# Antibody side chains at the surface of an archaeal DUF1284 protein

The target is a DUF1284 domain-containing protein from Archaea, possibly a single domain of it.

Target sequence: MEDDREPGSKLRGHHLICLNFFRGEGYSEDFIKNIYEVLKKEKVEIVSGPDEVCAKCPYLKDEKCASHEYTNEMILVQDKEALGLLGFIPGEIVDWKMISAIIPDILDEWKVQFCAGCGYRKVCFNE

The site spans helical residues from K80 to L86 and from M98 to Q113, with the loop G87–I89 and the strand residue E92 between them. It mixes hydrophobic side chains with charged ones, most of them acidic.

The binder is an antibody Fv with these starting sequences: VH: EVQLVQSGAEVKKPGSSVKVSCKASGGTFSSLAVSWVRQAPGQGLEWMGAILTRAGLANYAQKFQGRVTITADESTSTAYMELSSLRSEDTAVYYCARYNVKIRSLAYWGQGTLVTVSS VL: NFMLTQPHSVSESPGKTVTISCTRSSGSFDEQTLQWYQQRPGSAPTTVIYEANKRPSGVPDRFSGSIDSSSNSASLTISGLKTEDEADYYCQSSLSYYHDNIFGGGTKLTVL

The predicted pose of the binder on its target:
Amino acid sequence: MEDDREPGSKLRGHHLICLNFFRGEGYSEDFIKNIYEVLKKEKVEIVSGPDEVCAKCPYLKDEKCASHEYTNEMILVQDKEALGLLGFIPGEIVDWKMISAIIPDILDEWKVQFCAGCGYRKVCFNE
Amino acid sequence: EVQLVQSGAEVKKPGSSVKVSCKASGGTFSSLAVSWVRQAPGQGLEWMGAILTRAGLANYAQKFQGRVTITADESTSTAYMELSSLRSEDTAVYYCARYNVKIRSLAYWGQGTLVTVSS
Amino acid sequence: NFMLTQPHSVSESPGKTVTISCTRSSGSFDEQTLQWYQQRPGSAPTTVIYEANKRPSGVPDRFSGSIDSSSNSASLTISGLKTEDEADYYCQSSLSYYHDNIFGGGTKLTVL
């Protein structure tokens, strides 16, 4: 019963957008392998704060996720903007197909706000 | 310029259903979401629900859950709203409106469709 | 589950300034989820303010918006009133464009 209705991978806002452009590059081999496992599920449960991707991130410390380029606070702002663009709220369960269908309509706004300085821009967009 | 053109006014009896159409004109229907908003005579605006047009998936205001069905057909650039079990208090102008992500609001509205429910 | 309360009507003379309030019954306003619409008689609404204080292209800069956190209210301010500003004005707040959209009751602006 419980296994047949697993709600899917738990993902924070900006991962709902950025993982659509995942090209097999990331912070570490364990991080990359974990993203492939996360993407195997058809459904996503939207969460606030660190998620299943963050669980294997080398920059996750004390339930805060930050990198050389981003503080935890900056990442929380990205999450809020991502959910606002996608039209979702935390706790909602959605299909990846629904997320993928929304991306074409919001991507230009997302790129302007957050992708210009991102270290993965060239990888995400084959530049 | 994109315009939303709605079907014409209707007179319905209590207990029946109505289906209002909303067609994009002069452009494409490729919008993120289409909302349906009604306005009873002399009253304010009331959101009924919305559809994510590419996904074909709708969400409804709780007040209308179970009576309203919102659909979209991208091949004809048309959205539909069907309201069942009509009552006299459902007499209203029904608008479709397209959400614009750049200004985070219902930016494009149809002309409205008057639905009158009377015996 | 909240309500947005607006005064039923306001009036002011051409050239003057008017402010239309929108009070939220519970929870705080978030700038990102607050819009204002103008509706002239017989017409569909149009957006005049989004994200609490931003103007769409084509809306005159005499339209402005703000939030007052201490009173949990938002305001639409129209300066240099013109007769063409006579309309109904609605505030709107939502969790998202796809969920739970709430409109205020509307304010009839008369320009005398």

Numbering is sequential along each chain and follows no antibody scheme. All structures and changes in binding described here are computed, not measured.

## The heavy- and light-chain loops across the site

Trial 1. Does the heavy-chain L32→Y variant bind the target more tightly than the starting design?

Prediction: No, binding is far weaker. Heavy-chain L32, in CDR-H1, rests against target I102 and D105, while the tyrosine variant has no reliable bound structure. A long aromatic side chain may not fit where leucine meets this helix.

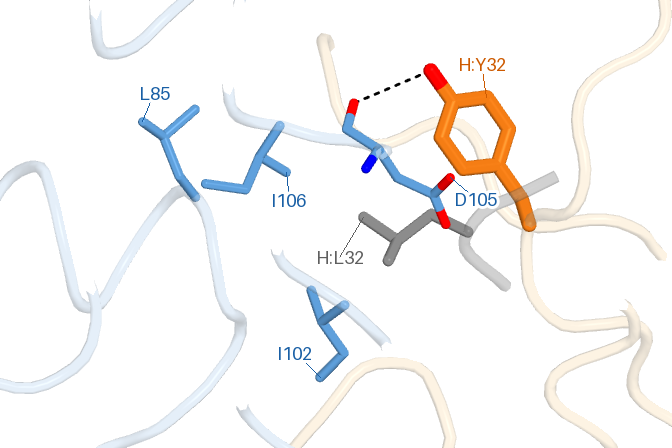
Heavy-chain L32→Y beside target L85, I102, D105 and I106, with the old side chain gray, the new one orange and target residues blue. Each close-up shows one of several predicted models, with close polar atoms joined by dashes; the text follows the consensus of the predictions, so the two can differ.

Trial 2. How does binding shift, if at all, with light-chain Y97→T?

Prediction: It shifts sharply downward. Light-chain Y97, in CDR-L3, hydrogen-bonds to the backbone of target L85 and L86 and lies against L86 and G87. The variant cannot be placed with confidence, but threonine is probably too short to do both jobs, despite keeping a hydroxyl.

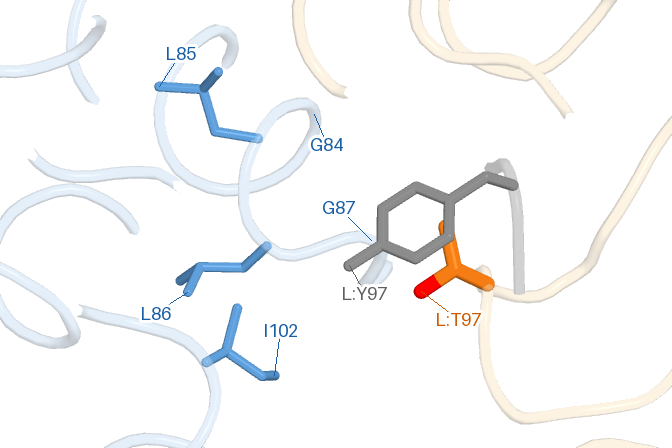
Light-chain Y97→T with target G84 to G87 and I102.

Trial 3. Would light-chain Q32→G help or hurt the interaction?

Prediction: It would hurt. This CDR-L1 glutamine leans on target K80 and hydrogen-bonds to target E81. How the variant sits is uncertain, but glycine offers no side chain to either residue and may also loosen the loop.

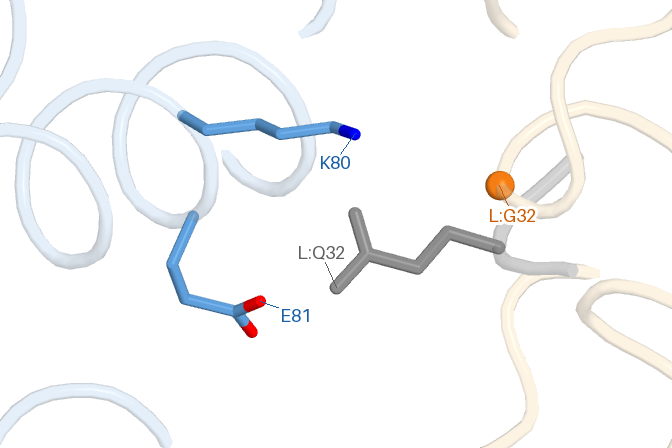
Light-chain Q32→G beside target K80 and E81.

Trial 4. Does heavy-chain R54→N give tighter binding than the best design so far?

Prediction: No, binding is weaker. Heavy-chain R54, in CDR-H2, lies along target A101 and D105 and forms a salt bridge with the latter. No dependable structure emerges for the variant. Asparagine is shorter and neutral, so the missing charge pair is a likely cost.

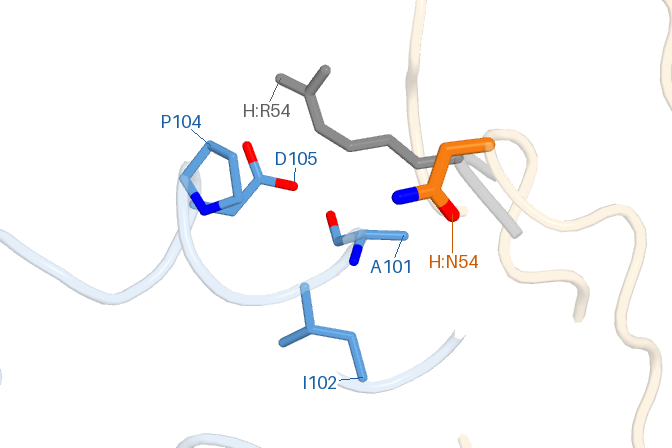
Heavy-chain R54→N overlaid on the earlier pose, with target A101, I102, P104 and D105.

Trial 5. What happens to binding with light-chain Y97→Q?

Prediction: It drops steeply. Glutamine reaches farther than threonine and can form hydrogen bonds, yet this variant also lacks a convincing bound arrangement. Together, the two trials suggest that tyrosine's ring matters, covering target L86 and G87 while positioning the bonds to the backbone.

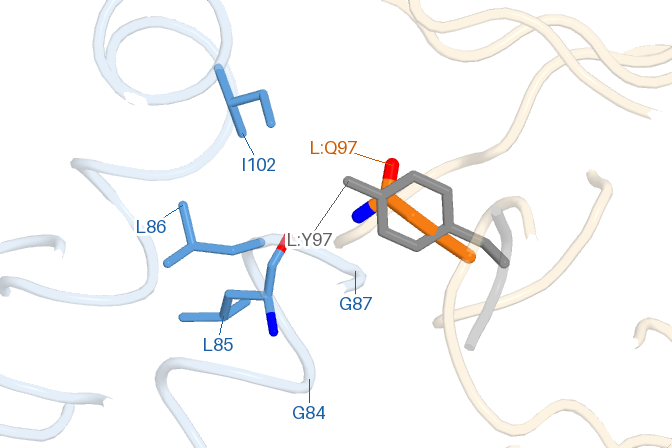
Light-chain Y97→Q overlaid on the earlier pose, with target G84 to G87 and I102.

Trial 6. Would light-chain S96→L + Y98→W help or hurt?

Prediction: They would hurt badly. In CDR-L3, S96 sits against target G87 and hydrogen-bonds to its backbone, while light-chain Y98 touches target M98. Both replacements are larger and could crowd the interface. The variant's placement is unresolved, and this trial cannot divide the blame between them.

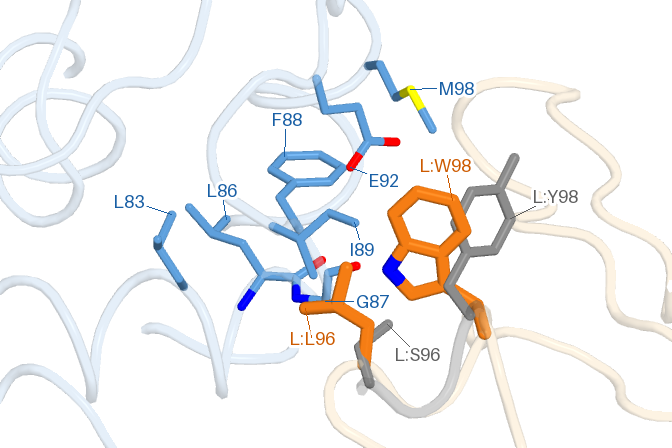
Light-chain S96→L + Y98→W overlaid on the earlier pose, with target L86 to I89, E92 and M98.

Trial 7. Does the heavy-chain L32→H variant bind more tightly?

Prediction: No, it binds far more weakly. Leucine's packing against target I102 and D105 gives way to a complex that cannot be modelled reliably. Histidine and tyrosine both bring rigid rings with polar atoms, so this spot seems to prefer an aliphatic side chain.

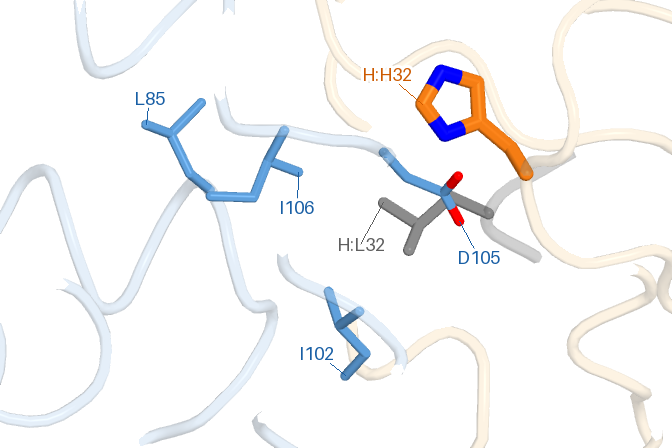
Heavy-chain L32→H with target L85, I102, D105 and I106.

Trial 8. Which way, if either, does light-chain S96→K move binding?

Prediction: Strongly downward. Serine fits close against the backbone of target G87, where a long, charged lysine plausibly lacks room, though the variant's geometry is uncertain. Changing this position alone is thus enough for a large predicted loss. The starting design remains the best design so far.

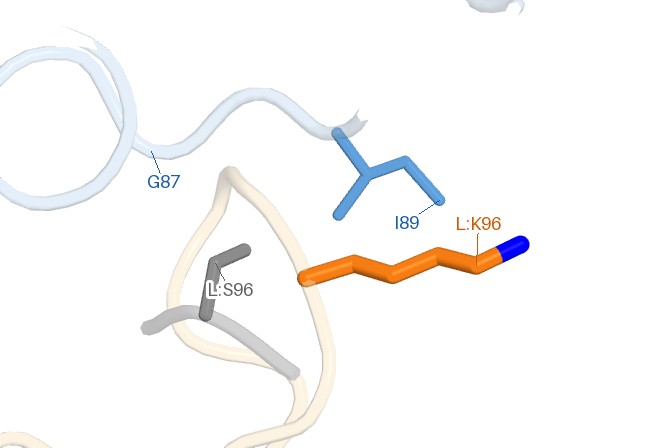
Light-chain S96→K overlaid on the earlier pose, with target G87 and I89.

## The target's helices and their charges

Trial 9. Would light-chain Q32→D help or hurt the interaction?

Prediction: It would help. Glutamine's packing on target K80 and hydrogen bond to target E81 are replaced by a salt bridge with K80. The aspartate also lies near the like charge of E81, apparently a tolerable price. Elsewhere, heavy-chain S30 gains a hydrogen bond to target D105 and heavy-chain R104 a salt bridge with target E109, so the benefit may not be wholly local. The change is carried forward.

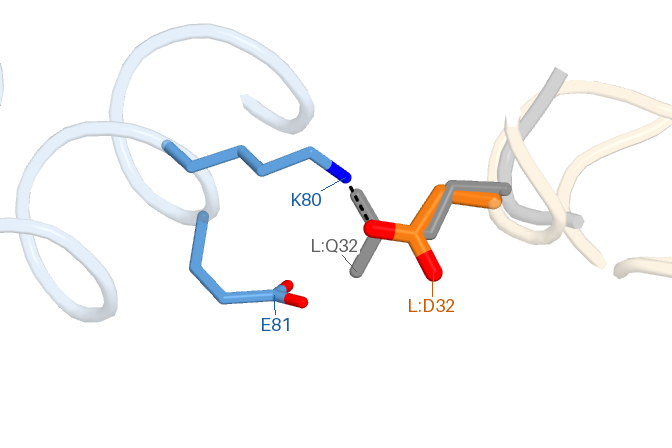
Light-chain Q32→D beside target K80 and E81.

Trial 10. Does heavy-chain S31→N tighten binding over the best design so far?

Prediction: No, binding is weaker. Serine and asparagine alike only graze target D105 from CDR-H1, so the direct contacts do not explain the result. The cost may be indirect: heavy-chain S30 loses its hydrogen bond to target D105, and light-chain Y98 its packing against target G87.

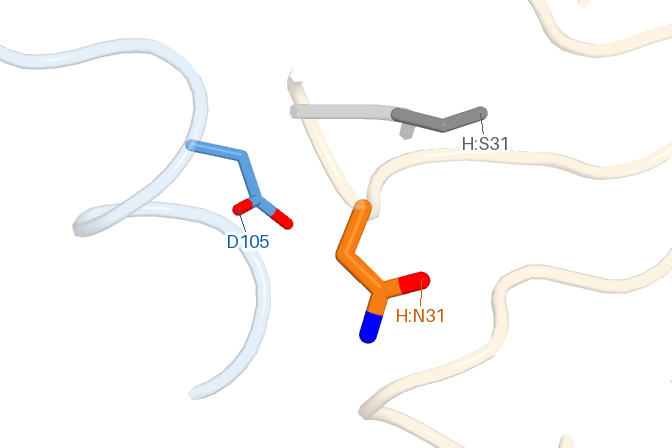
Heavy-chain S31→N near target D105.

Trial 11. How does binding respond to heavy-chain R104→H?

Prediction: It falls a long way. This CDR-H3 arginine forms salt bridges with target E81 and E109. The variant yields no trustworthy complex. Histidine, shorter and mostly uncharged at neutral pH, probably cannot link those acids.

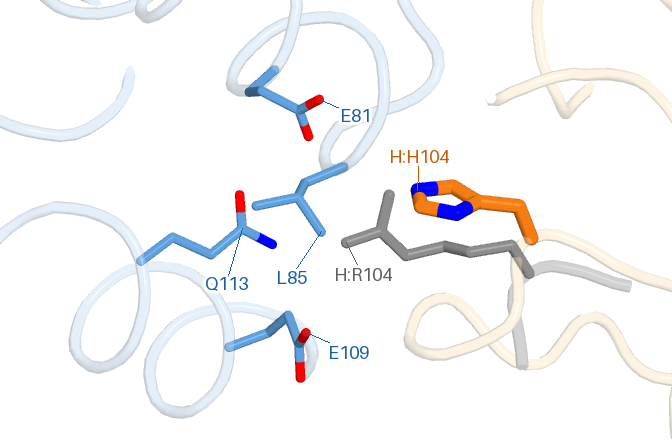
Heavy-chain R104→H overlaid on the earlier pose, with target E81, L85, E109 and Q113.

Trial 12. Would heavy-chain V101→K help or hurt?

Prediction: It would hurt greatly. Heavy-chain V101, in CDR-H3, only brushes target L85, D105 and I106, and where lysine would settle is unclear. It may force length and charge into a partly hydrophobic space. A nearby acid is no guarantee that a positive residue will fit.

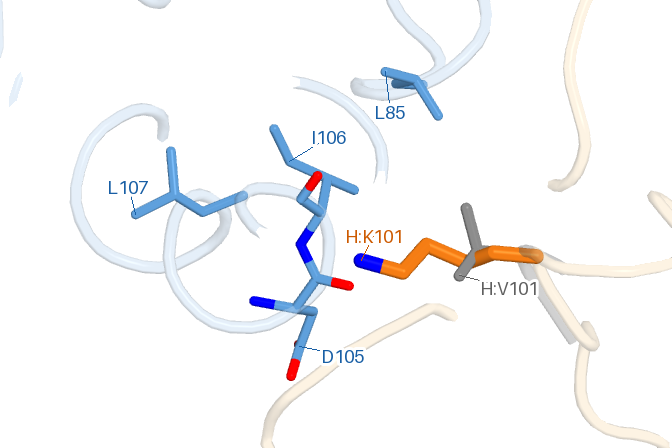
Heavy-chain V101→K overlaid on the earlier pose, with target L85, D105, I106 and L107.

## The target's G87 loop and its surroundings

Trial 13. Does the light-chain H99→R variant bind more tightly than the best design so far?

Prediction: Yes, it binds more tightly. The CDR-L3 histidine touches target I89 and E92 and hydrogen-bonds to E92. Arginine makes a salt bridge with E92 and a hydrogen bond to the backbone of target G87, which suggests that both its charge and its reach are useful.

The heavy chain adjusts too. Its L52 meets target I102, its T53 backbone bonds to target D105, and its R54 bonds to the backbone of target P104. Meanwhile, target D105 loses its hydrogen bond with heavy-chain S30 and its packing with heavy-chain L32, and target A101 loses its packing with heavy-chain R54. The change is kept alongside light-chain D32.

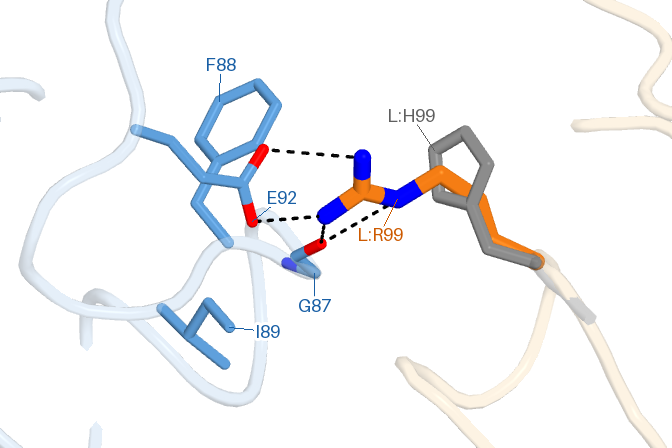
Light-chain H99→R, with the old binder overlaid on the new pose, near target G87, F88, I89 and E92.

Trial 14. How does binding shift, if at all, with heavy-chain L57→V + light-chain D32→Q?

Prediction: It shifts upward. Heavy-chain L57, in CDR-H2, rests on target I102, whereas valine makes no consistent contact. The restored light-chain Q32 trades the salt bridge with target K80 for packing against that residue and a hydrogen bond to its backbone.

The antibody also moves on the target. Heavy-chain L32 regains its packing on target D105, and heavy-chain R54 recovers its contact with target A101 and its salt bridge with D105. Hydrogen bonds involving backbone, from heavy-chain T53 and R54 to this target helix, are lost. The smaller valine may let the loop settle differently, but neither change is tested alone in this background. Both are carried forward.

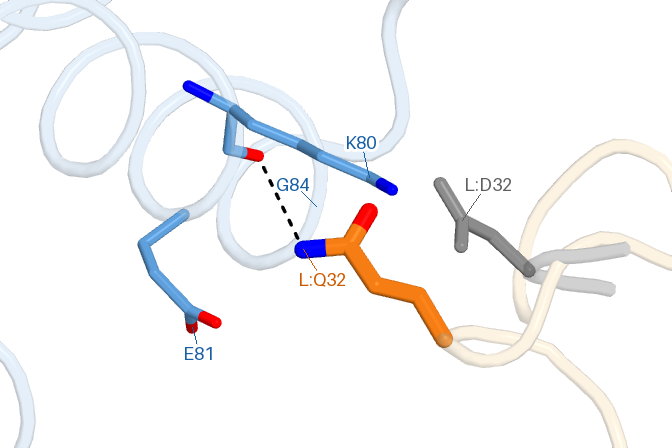
Light-chain D32→Q beside target K80, E81 and G84.

Trial 15. Would heavy-chain R104→Y + light-chain R99→A help or hurt?

Prediction: They would hurt. Heavy-chain R104 bridges target E81 and E109 and lies on L85, while light-chain R99 holds target E92 and the G87 backbone. The variant docks differently, with the tyrosine against target C115, A116 and R121 and the alanine just reaching target M74. Removing these charge pairs probably unseats the antibody, though each change's share is unknown.

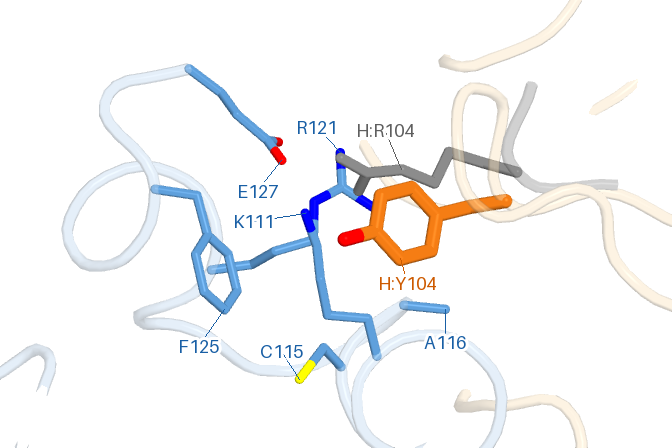
Heavy-chain R104→Y, with the old binder overlaid on the new pose, near target C115, A116 and R121.

## The heavy chain against the target's helices

Trial 16. Does heavy-chain R104→S make binding tighter?

Prediction: No, it makes binding far weaker. Serine has neither the charge to pair with target E81 and E109 nor the length to lie across target L85, and the variant finds no well-defined position. As with histidine and tyrosine, the likely problem is the absence of a long, positive side chain.

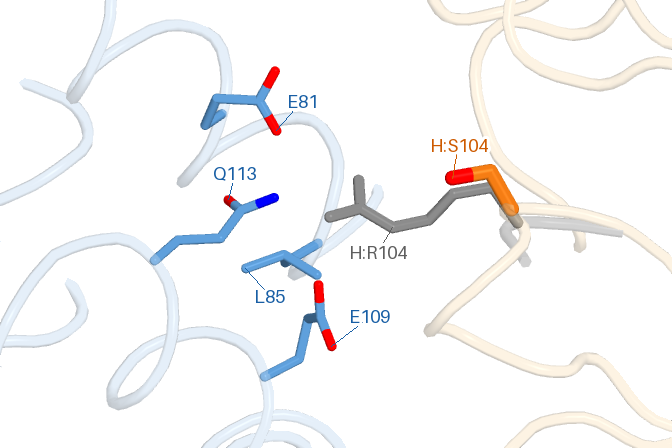
Heavy-chain R104→S overlaid on the earlier pose, with target E81, L85, E109 and Q113.

Trial 17. What does heavy-chain R54→T do to binding?

Prediction: It lowers it. Arginine lies against target A101 and D105 and forms a salt bridge with D105, while threonine only skims both. This echoes the asparagine result and again points to a need for reach and positive charge.

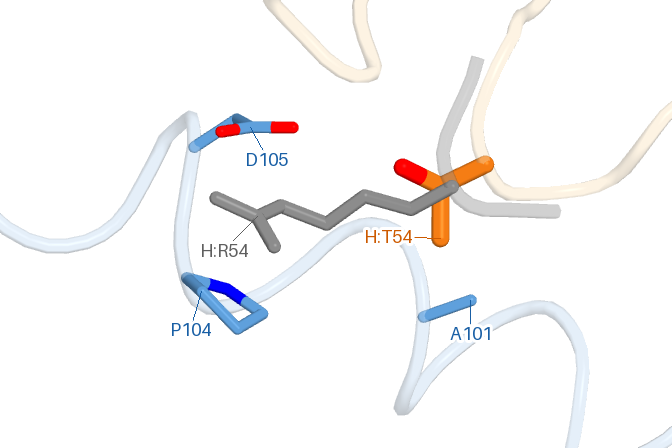
Heavy-chain R54→T near target A101, P104 and D105.

## The whole interface

The best design overall comes from trial 14. It differs from the start by heavy-chain L57→V + light-chain H99→R, since light-chain position 32 returns to glutamine. It is predicted to bind far better than the starting design, with moderate confidence in the modelled interface.

Final sequences: VH: EVQLVQSGAEVKKPGSSVKVSCKASGGTFSSLAVSWVRQAPGQGLEWMGAILTRAGVANYAQKFQGRVTITADESTSTAYMELSSLRSEDTAVYYCARYNVKIRSLAYWGQGTLVTVSS VL: NFMLTQPHSVSESPGKTVTISCTRSSGSFDEQTLQWYQQRPGSAPTTVIYEANKRPSGVPDRFSGSIDSSSNSASLTISGLKTEDEADYYCQSSLSYYRDNIFGGGTKLTVL

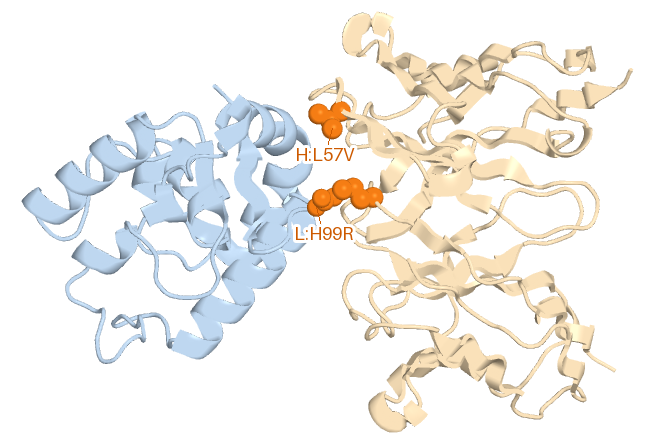
The final complex, with the target pale blue, the binder pale orange, and heavy-chain V57 and light-chain R99 as orange spheres.

The predictions favor long, positive side chains facing the target's acids: heavy-chain R104 at target E81 and E109, heavy-chain R54 at target D105, and light-chain R99 at target E92. Along the target backbone from L85 to G87, they favor a small residue at light-chain 96 and tyrosine at light-chain 97. Heavy-chain 32 does best as leucine. Light-chain 32 appears to need a side chain that engages target K80, as both glutamine and aspartate do, while heavy-chain 57 need not touch the target steadily.

The predictions argue against shortening or neutralizing the heavy-chain arginines, putting polar rings at heavy-chain 32, removing the ring at light-chain 97, enlarging light-chain 96, or using glycine at light-chain 32. They also disfavor lysine at heavy-chain 101 and asparagine at heavy-chain 31, so even a position with little target contact may not be free to vary.